Side-chain edits to a nanobody directed at ribosomal protein uL18

The site posed a mixed chemical problem: aromatic and aliphatic side chains lay among hydroxyl groups, backbone amides and charged residues, so a binder had to cover nonpolar surface while supplying partners for the polar groups beside it. The target was large ribosomal subunit protein uL18 from Gammaproteobacteria, and the binder was a nanobody (VHH). All structures and binding outcomes described here were computed rather than measured.

Target sequence: MKHSSARERKVKKVRHRIAELGSLRLTVFRTPRHIYAQLFTADGSKVLTSASSVEKDVRKEIAAETSSGKINIAQKVGALLADRAKTLGIDRVAFDRSGYKFHGRVKALAEAVRENGVQC

Starting nanobody: EVQLVESGGGLVQPGGSLRLSCAASGVTSSVFERGWFRQAPGKGREFVATHTTIDDEDRTNYADSVKGRFTISRDNAGNSVYLQMNSLRAEDTAVYYCLFVLRSESGGSEFIAYWGQGTQVTVSS

Residues were numbered sequentially along each chain, without an antibody numbering scheme. In the starting model, the nanobody's CDR3 loop lay against target F29, Y36, Q38 and several residues from V47 to E55, while framework and CDR2 residues met target T31, P32 and R33. Each round edited the best design so far, termed the incumbent, and was judged against it.

Round 1. There was reason to expect that S109T made binding neither stronger nor weaker. In CDR3, S109 had formed a hydrogen bond with target R84, whereas threonine only grazed target E55 and R84. That bond therefore appeared to contribute little. The starting design remained the incumbent.

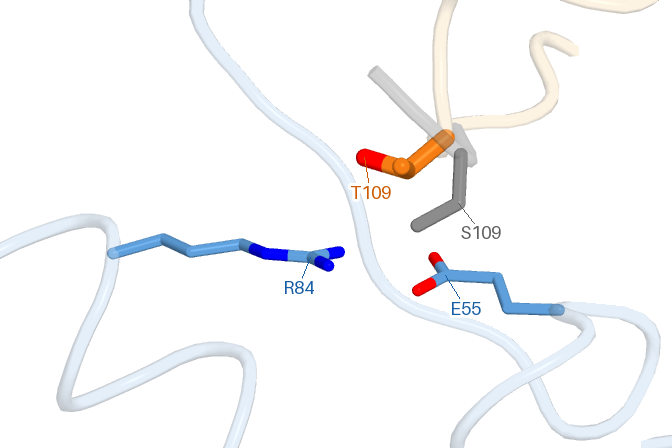
S109T beside target E55 and R84, with the old side chain in gray, the new one in orange and target residues in blue. Dashes in these pictures mark polar contacts in a single prediction; the text counts only contacts that most of the models share.

Round 2. F111R was best regarded as a large downgrade to predicted binding. The CDR3 phenylalanine had rested against target V54 and E55 while its backbone bonded to target S50. Arginine kept the S50 and V54 contacts but lost E55, and binder S109 lost its bond to target R84. A flexible, charged chain was probably a poor substitute for the flat ring, even with a glutamate nearby. The edit was discarded.

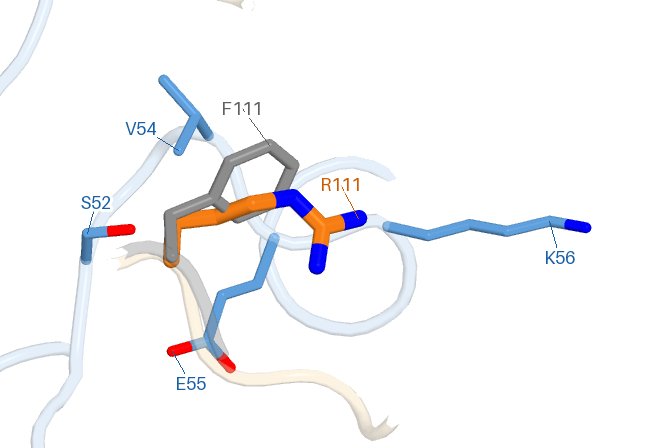
F111R with target S52, V54, E55 and K56.

Round 3. According to the structural model, V101A+S109A+E110Y+F111E greatly decreased binding. In the incumbent's CDR3, V101 had lain against target Y36 and E110 had hydrogen-bonded to target T49 and S50, alongside the S109 and F111 contacts already described. The variant could not be placed reliably on the target, so its contacts were unknown and no single edit could be blamed. None was kept.

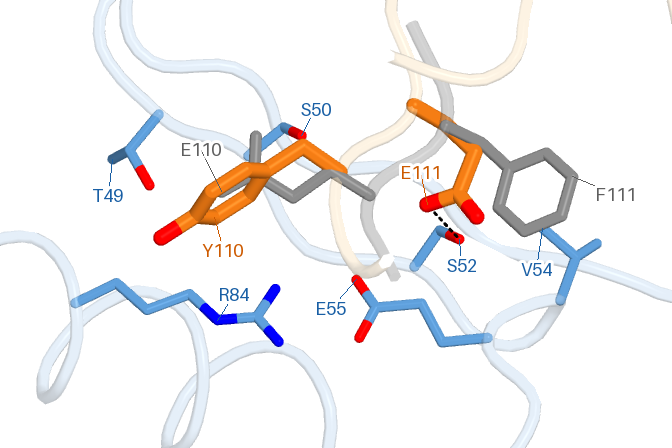
F111E and E110Y with target T49, S50, S52, V54, E55 and R84.

Round 4. On evaluation, G107V+S109E+E110Q+I112L was predicted to bind far more weakly than the incumbent. Within CDR3, position 107 made no steady contact in either form, and E109 lay against target E55 instead of bonding to target R84. Q110 kept a bond to target S50 and met R84 but lost T49, while L112 only brushed target V47, against which isoleucine had packed. Adjacent negative charges and looser packing were plausible causes, although neither was isolated. The incumbent stood.

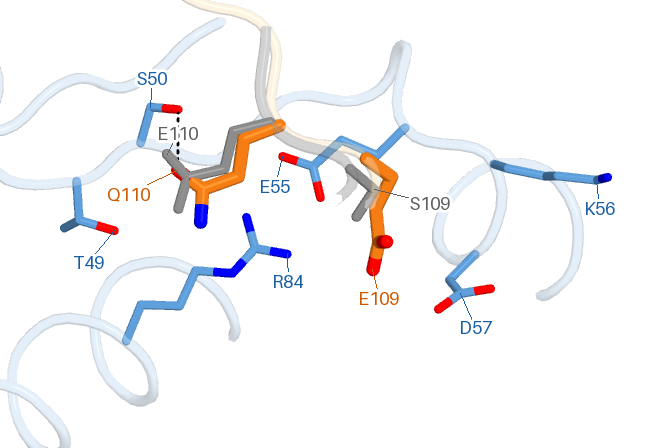
E110Q and S109E with target T49, S50, E55 and R84.

Round 5. F32L+D56G+G107I+E110Q gave reason to expect about the same binding. In CDR1, leucine preserved the contact of F32 with target V54, and binder positions 56 and 107 still had no steady partner. Q110 exchanged the bonds to target T49 and S50 for contact with E55. Binder E33 gained packing and a hydrogen bond with target T31, and the binder G108 backbone bonded to target T49. Binder S109, F111 and I112 lost their contacts with target R84, E55 and V47, respectively. The gains may have offset the losses, and the edits were not adopted.

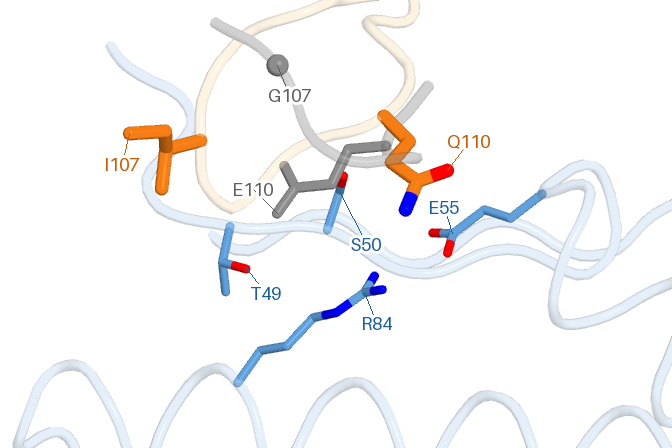
E110Q and G107I with target T49, S50, E55 and R84.

Round 6. S109T+F111P+I112Y+A113M amounted to a severe downgrade to predicted binding. In CDR3, A113 had sat against target F29 and bonded through its backbone to target Q38, but the variant had no dependable bound arrangement. Proline lacks both an aromatic ring and a backbone NH, and the larger residues at 112 and 113 may have crowded the interface. These possibilities were not separated, and the set was dropped.

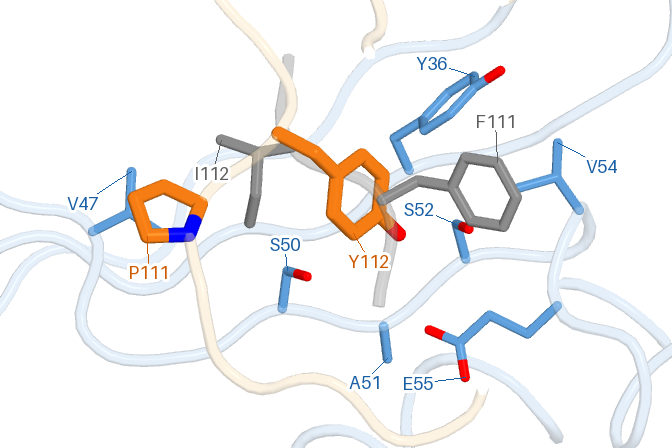
F111P and I112Y laid onto the earlier design's pose, with target Y36, V47, S50, V54 and E55.

Round 7. In the structural model, E110Y alone sharply decreased binding. Glutamate had bonded to target T49 and S50, and with tyrosine no reliable complex emerged. Because glutamine had given up those bonds in round 5 without a net penalty, albeit with other edits, the bulk of the ring was a likelier cause than loss of charge alone. This edit could also have sufficed for the result of round 3. E110 was retained.

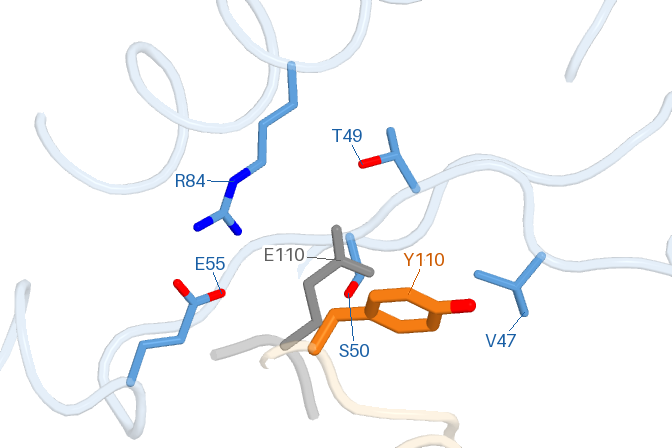
E110Y with target V47, T49, S50, E55 and R84.

Round 8. T52E was evaluated and predicted to bind more strongly than the incumbent. The CDR2 threonine had made no steady target contact, whereas the longer, negatively charged glutamate formed a salt bridge with target R33. That arginine lay close to binder R59, so the carboxylate may also have eased repulsion between them. Binder E33 gained packing and a hydrogen bond with target T31, binder R45 settled against target G99, and binder S109 lost its bond to target R84. The T52E design became the incumbent.

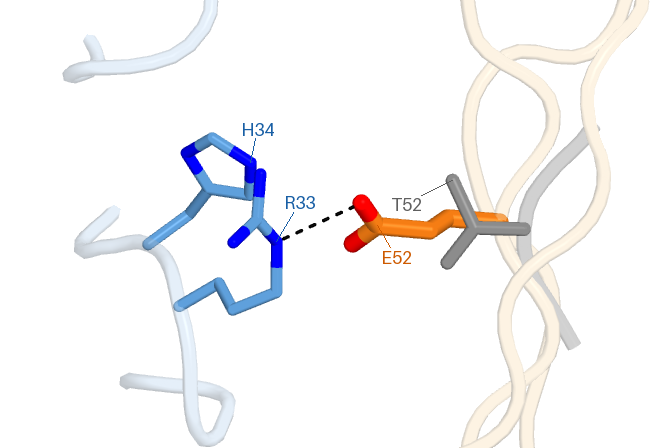
T52E with target R33 and H34.

Round 9. There was reason to expect that D56G left binding much as it was. Neither residue at this CDR2 position engaged the target steadily. Binder F47, I54 and F111 gained packing with target T31, R59 and Y36, respectively, while binder E110 lost its hold on target T49 and binder R45 its packing with target G99. These shifts apparently balanced out, and the incumbent was unchanged.

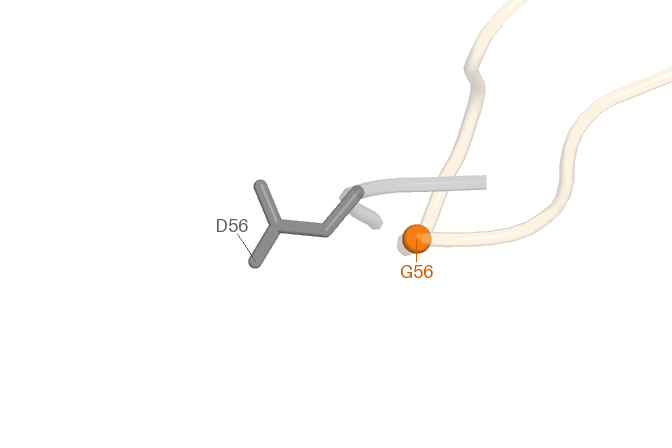
D56G, with no target residue close enough to be drawn.

Round 10. F111Y could be considered neutral for predicted binding. Tyrosine reproduced the backbone bond to target S50 and the packing against target V54 and E55. The ring thus seemed to be the useful feature, with the hydroxyl tolerated but adding little. The incumbent kept F111.

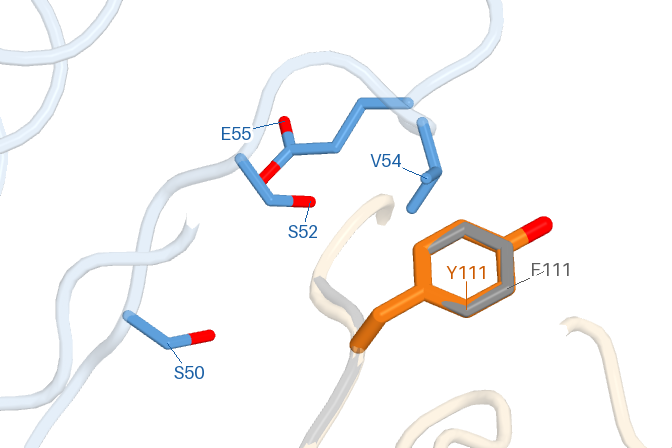
F111Y with target S50, S52, V54 and E55.

Round 11. According to the model, F111N decreased binding. Asparagine kept the backbone bond to target S50 and added a hydrogen bond to target S52, but no longer covered V54 and E55. Binder R45 also lost its contacts with target G99, and binder E110 its bond to the target S50 backbone. The new polar contact evidently did not repay the loss of aromatic packing, and the edit was rejected.

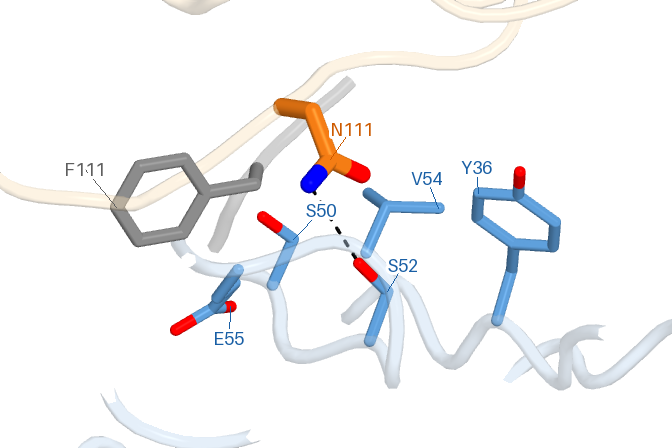
F111N with target Y36, S50, S52, V54 and E55.

Round 12. Evaluated again, now alongside E52, S109T was predicted to bind about as strongly as the incumbent. Serine and threonine both merely skimmed target E55 and R84, consistent with a peripheral position. Binder R45 and E110 lost packing with target G99 and T49, respectively, at no evident cost. The edit was not carried forward.

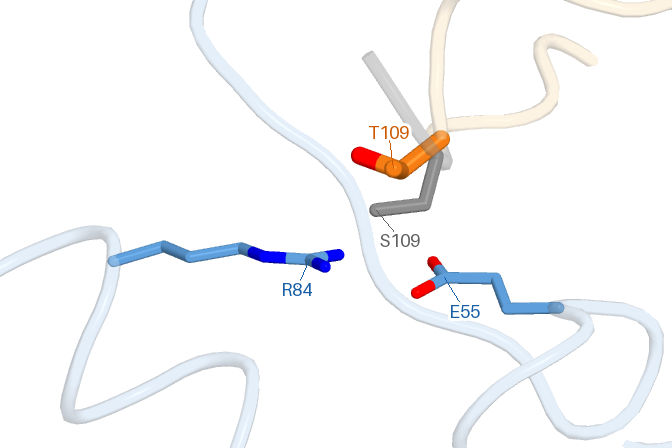
S109T with target E55 and R84.

Round 13. F32W+E33S+E52I+S109F gave reason to expect much weaker binding. The edits removed the CDR1 glutamate that had bonded to target T31 and Y36 and the CDR2 glutamate paired with target R33. They also added bulk at binder 32, beside target V54, and at binder 109. No trustworthy placement was obtained, so lost polar bonds could not be distinguished from crowding. The incumbent was retained.

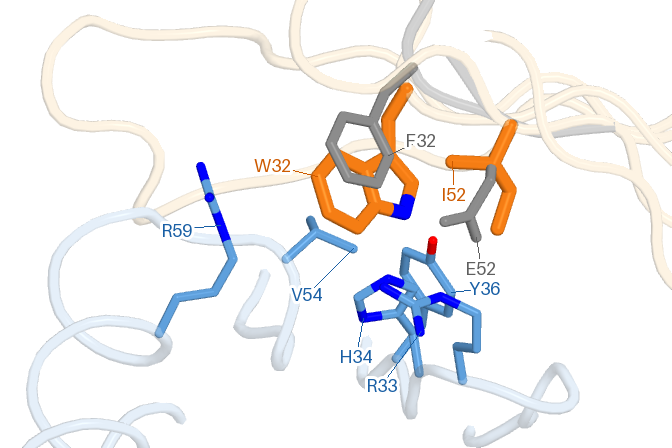
F32W and E52I laid onto the earlier design's pose, with target R33, H34, Y36, V54 and R59.

Round 14. L99D+V101E+E110D+I112N represented a large downgrade to predicted binding. In CDR3, L99, V101 and I112 had covered target F29, Y36 and V47, respectively, and E110 had reached target T49 and S50. The variant's position on the target was uncertain. Burying charged or polar groups against nonpolar surface is costly and probably contributed, as might the shorter reach of D110. The set was discarded.

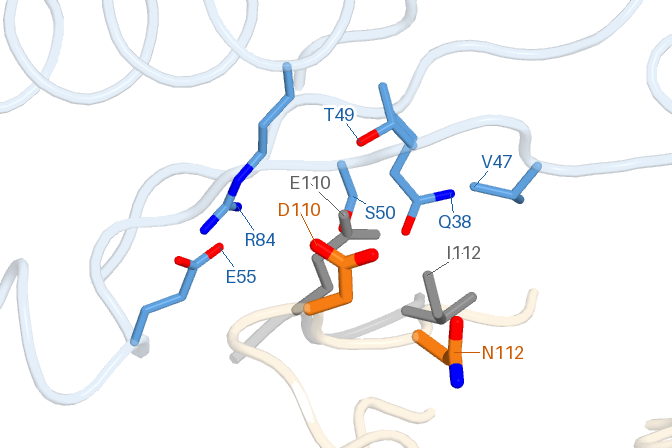
E110D and I112N laid onto the earlier design's pose, with target Q38, V47, T49 and S50.

Round 15. According to the structural model, F32V+I54L+D56G+F111Y increased binding. In CDR2, I54 had only grazed target H34, whereas leucine packed against target H34 and R59. V32 loosened the contact with target V54, G56 had no steady partner, Y111 kept the contacts of phenylalanine, and framework F37 gained contact with target F29. Since D56G and F111Y had each been neutral alone, L54 was a plausible contributor, but it was never isolated. All four edits were carried forward.

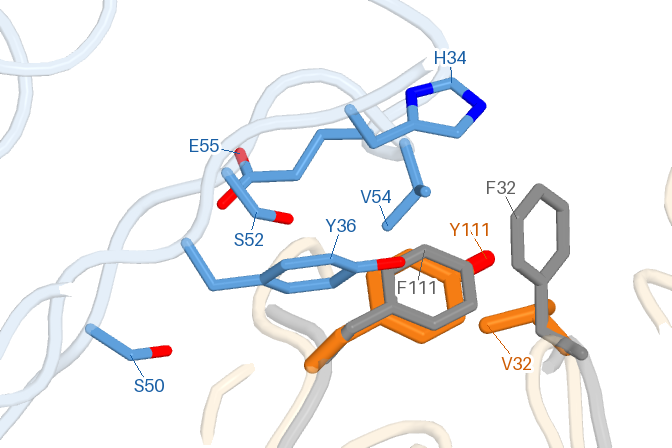
F111Y and F32V with target H34, Y36, S50, S52, V54 and E55.

The best design overall carried F32V+T52E+I54L+D56G+F111Y and was predicted to bind far better than the start. Its confidently modelled interface also included a hydrogen bond from binder E52 to target H34 and a salt bridge from binder D55 to target R59.

Final nanobody: EVQLVESGGGLVQPGGSLRLSCAASGVTSSVVERGWFRQAPGKGREFVATHETLDGEDRTNYADSVKGRFTISRDNAGNSVYLQMNSLRAEDTAVYYCLFVLRSESGGSEYIAYWGQGTQVTVSS

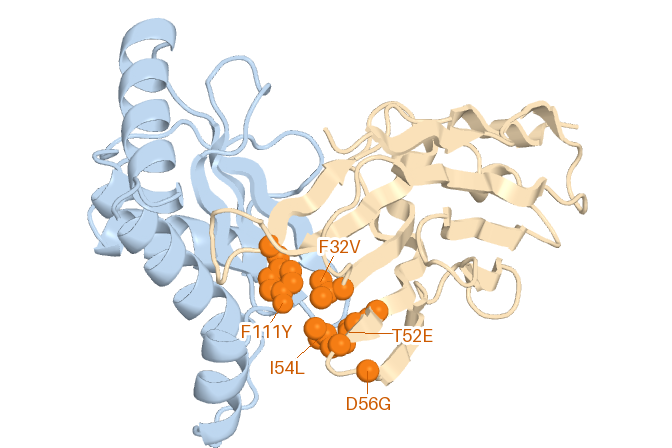
The final complex, with the target in pale blue, the binder in pale orange and side chains that differ from the start as orange spheres.

Taken together, the predictions favored a nonpolar core, with binder F37, L99, A113 and W115 on target F29, V101 on target Y36 and I112 on target V47. They favored phenylalanine or tyrosine at binder 111 over target V54 and E55, and glutamate at binder 52 opposite target R33. The best model also kept binder E33 bonded to target Y36 and E110 to target T49 and S50, with L54 against target H34 and R59. Glycine at binder 56 and threonine at 109 were tolerated. The predictions disfavored arginine or asparagine at 111, tyrosine at 110 and, on the evidence of combined edits only, polar or bulkier replacements within the nonpolar core.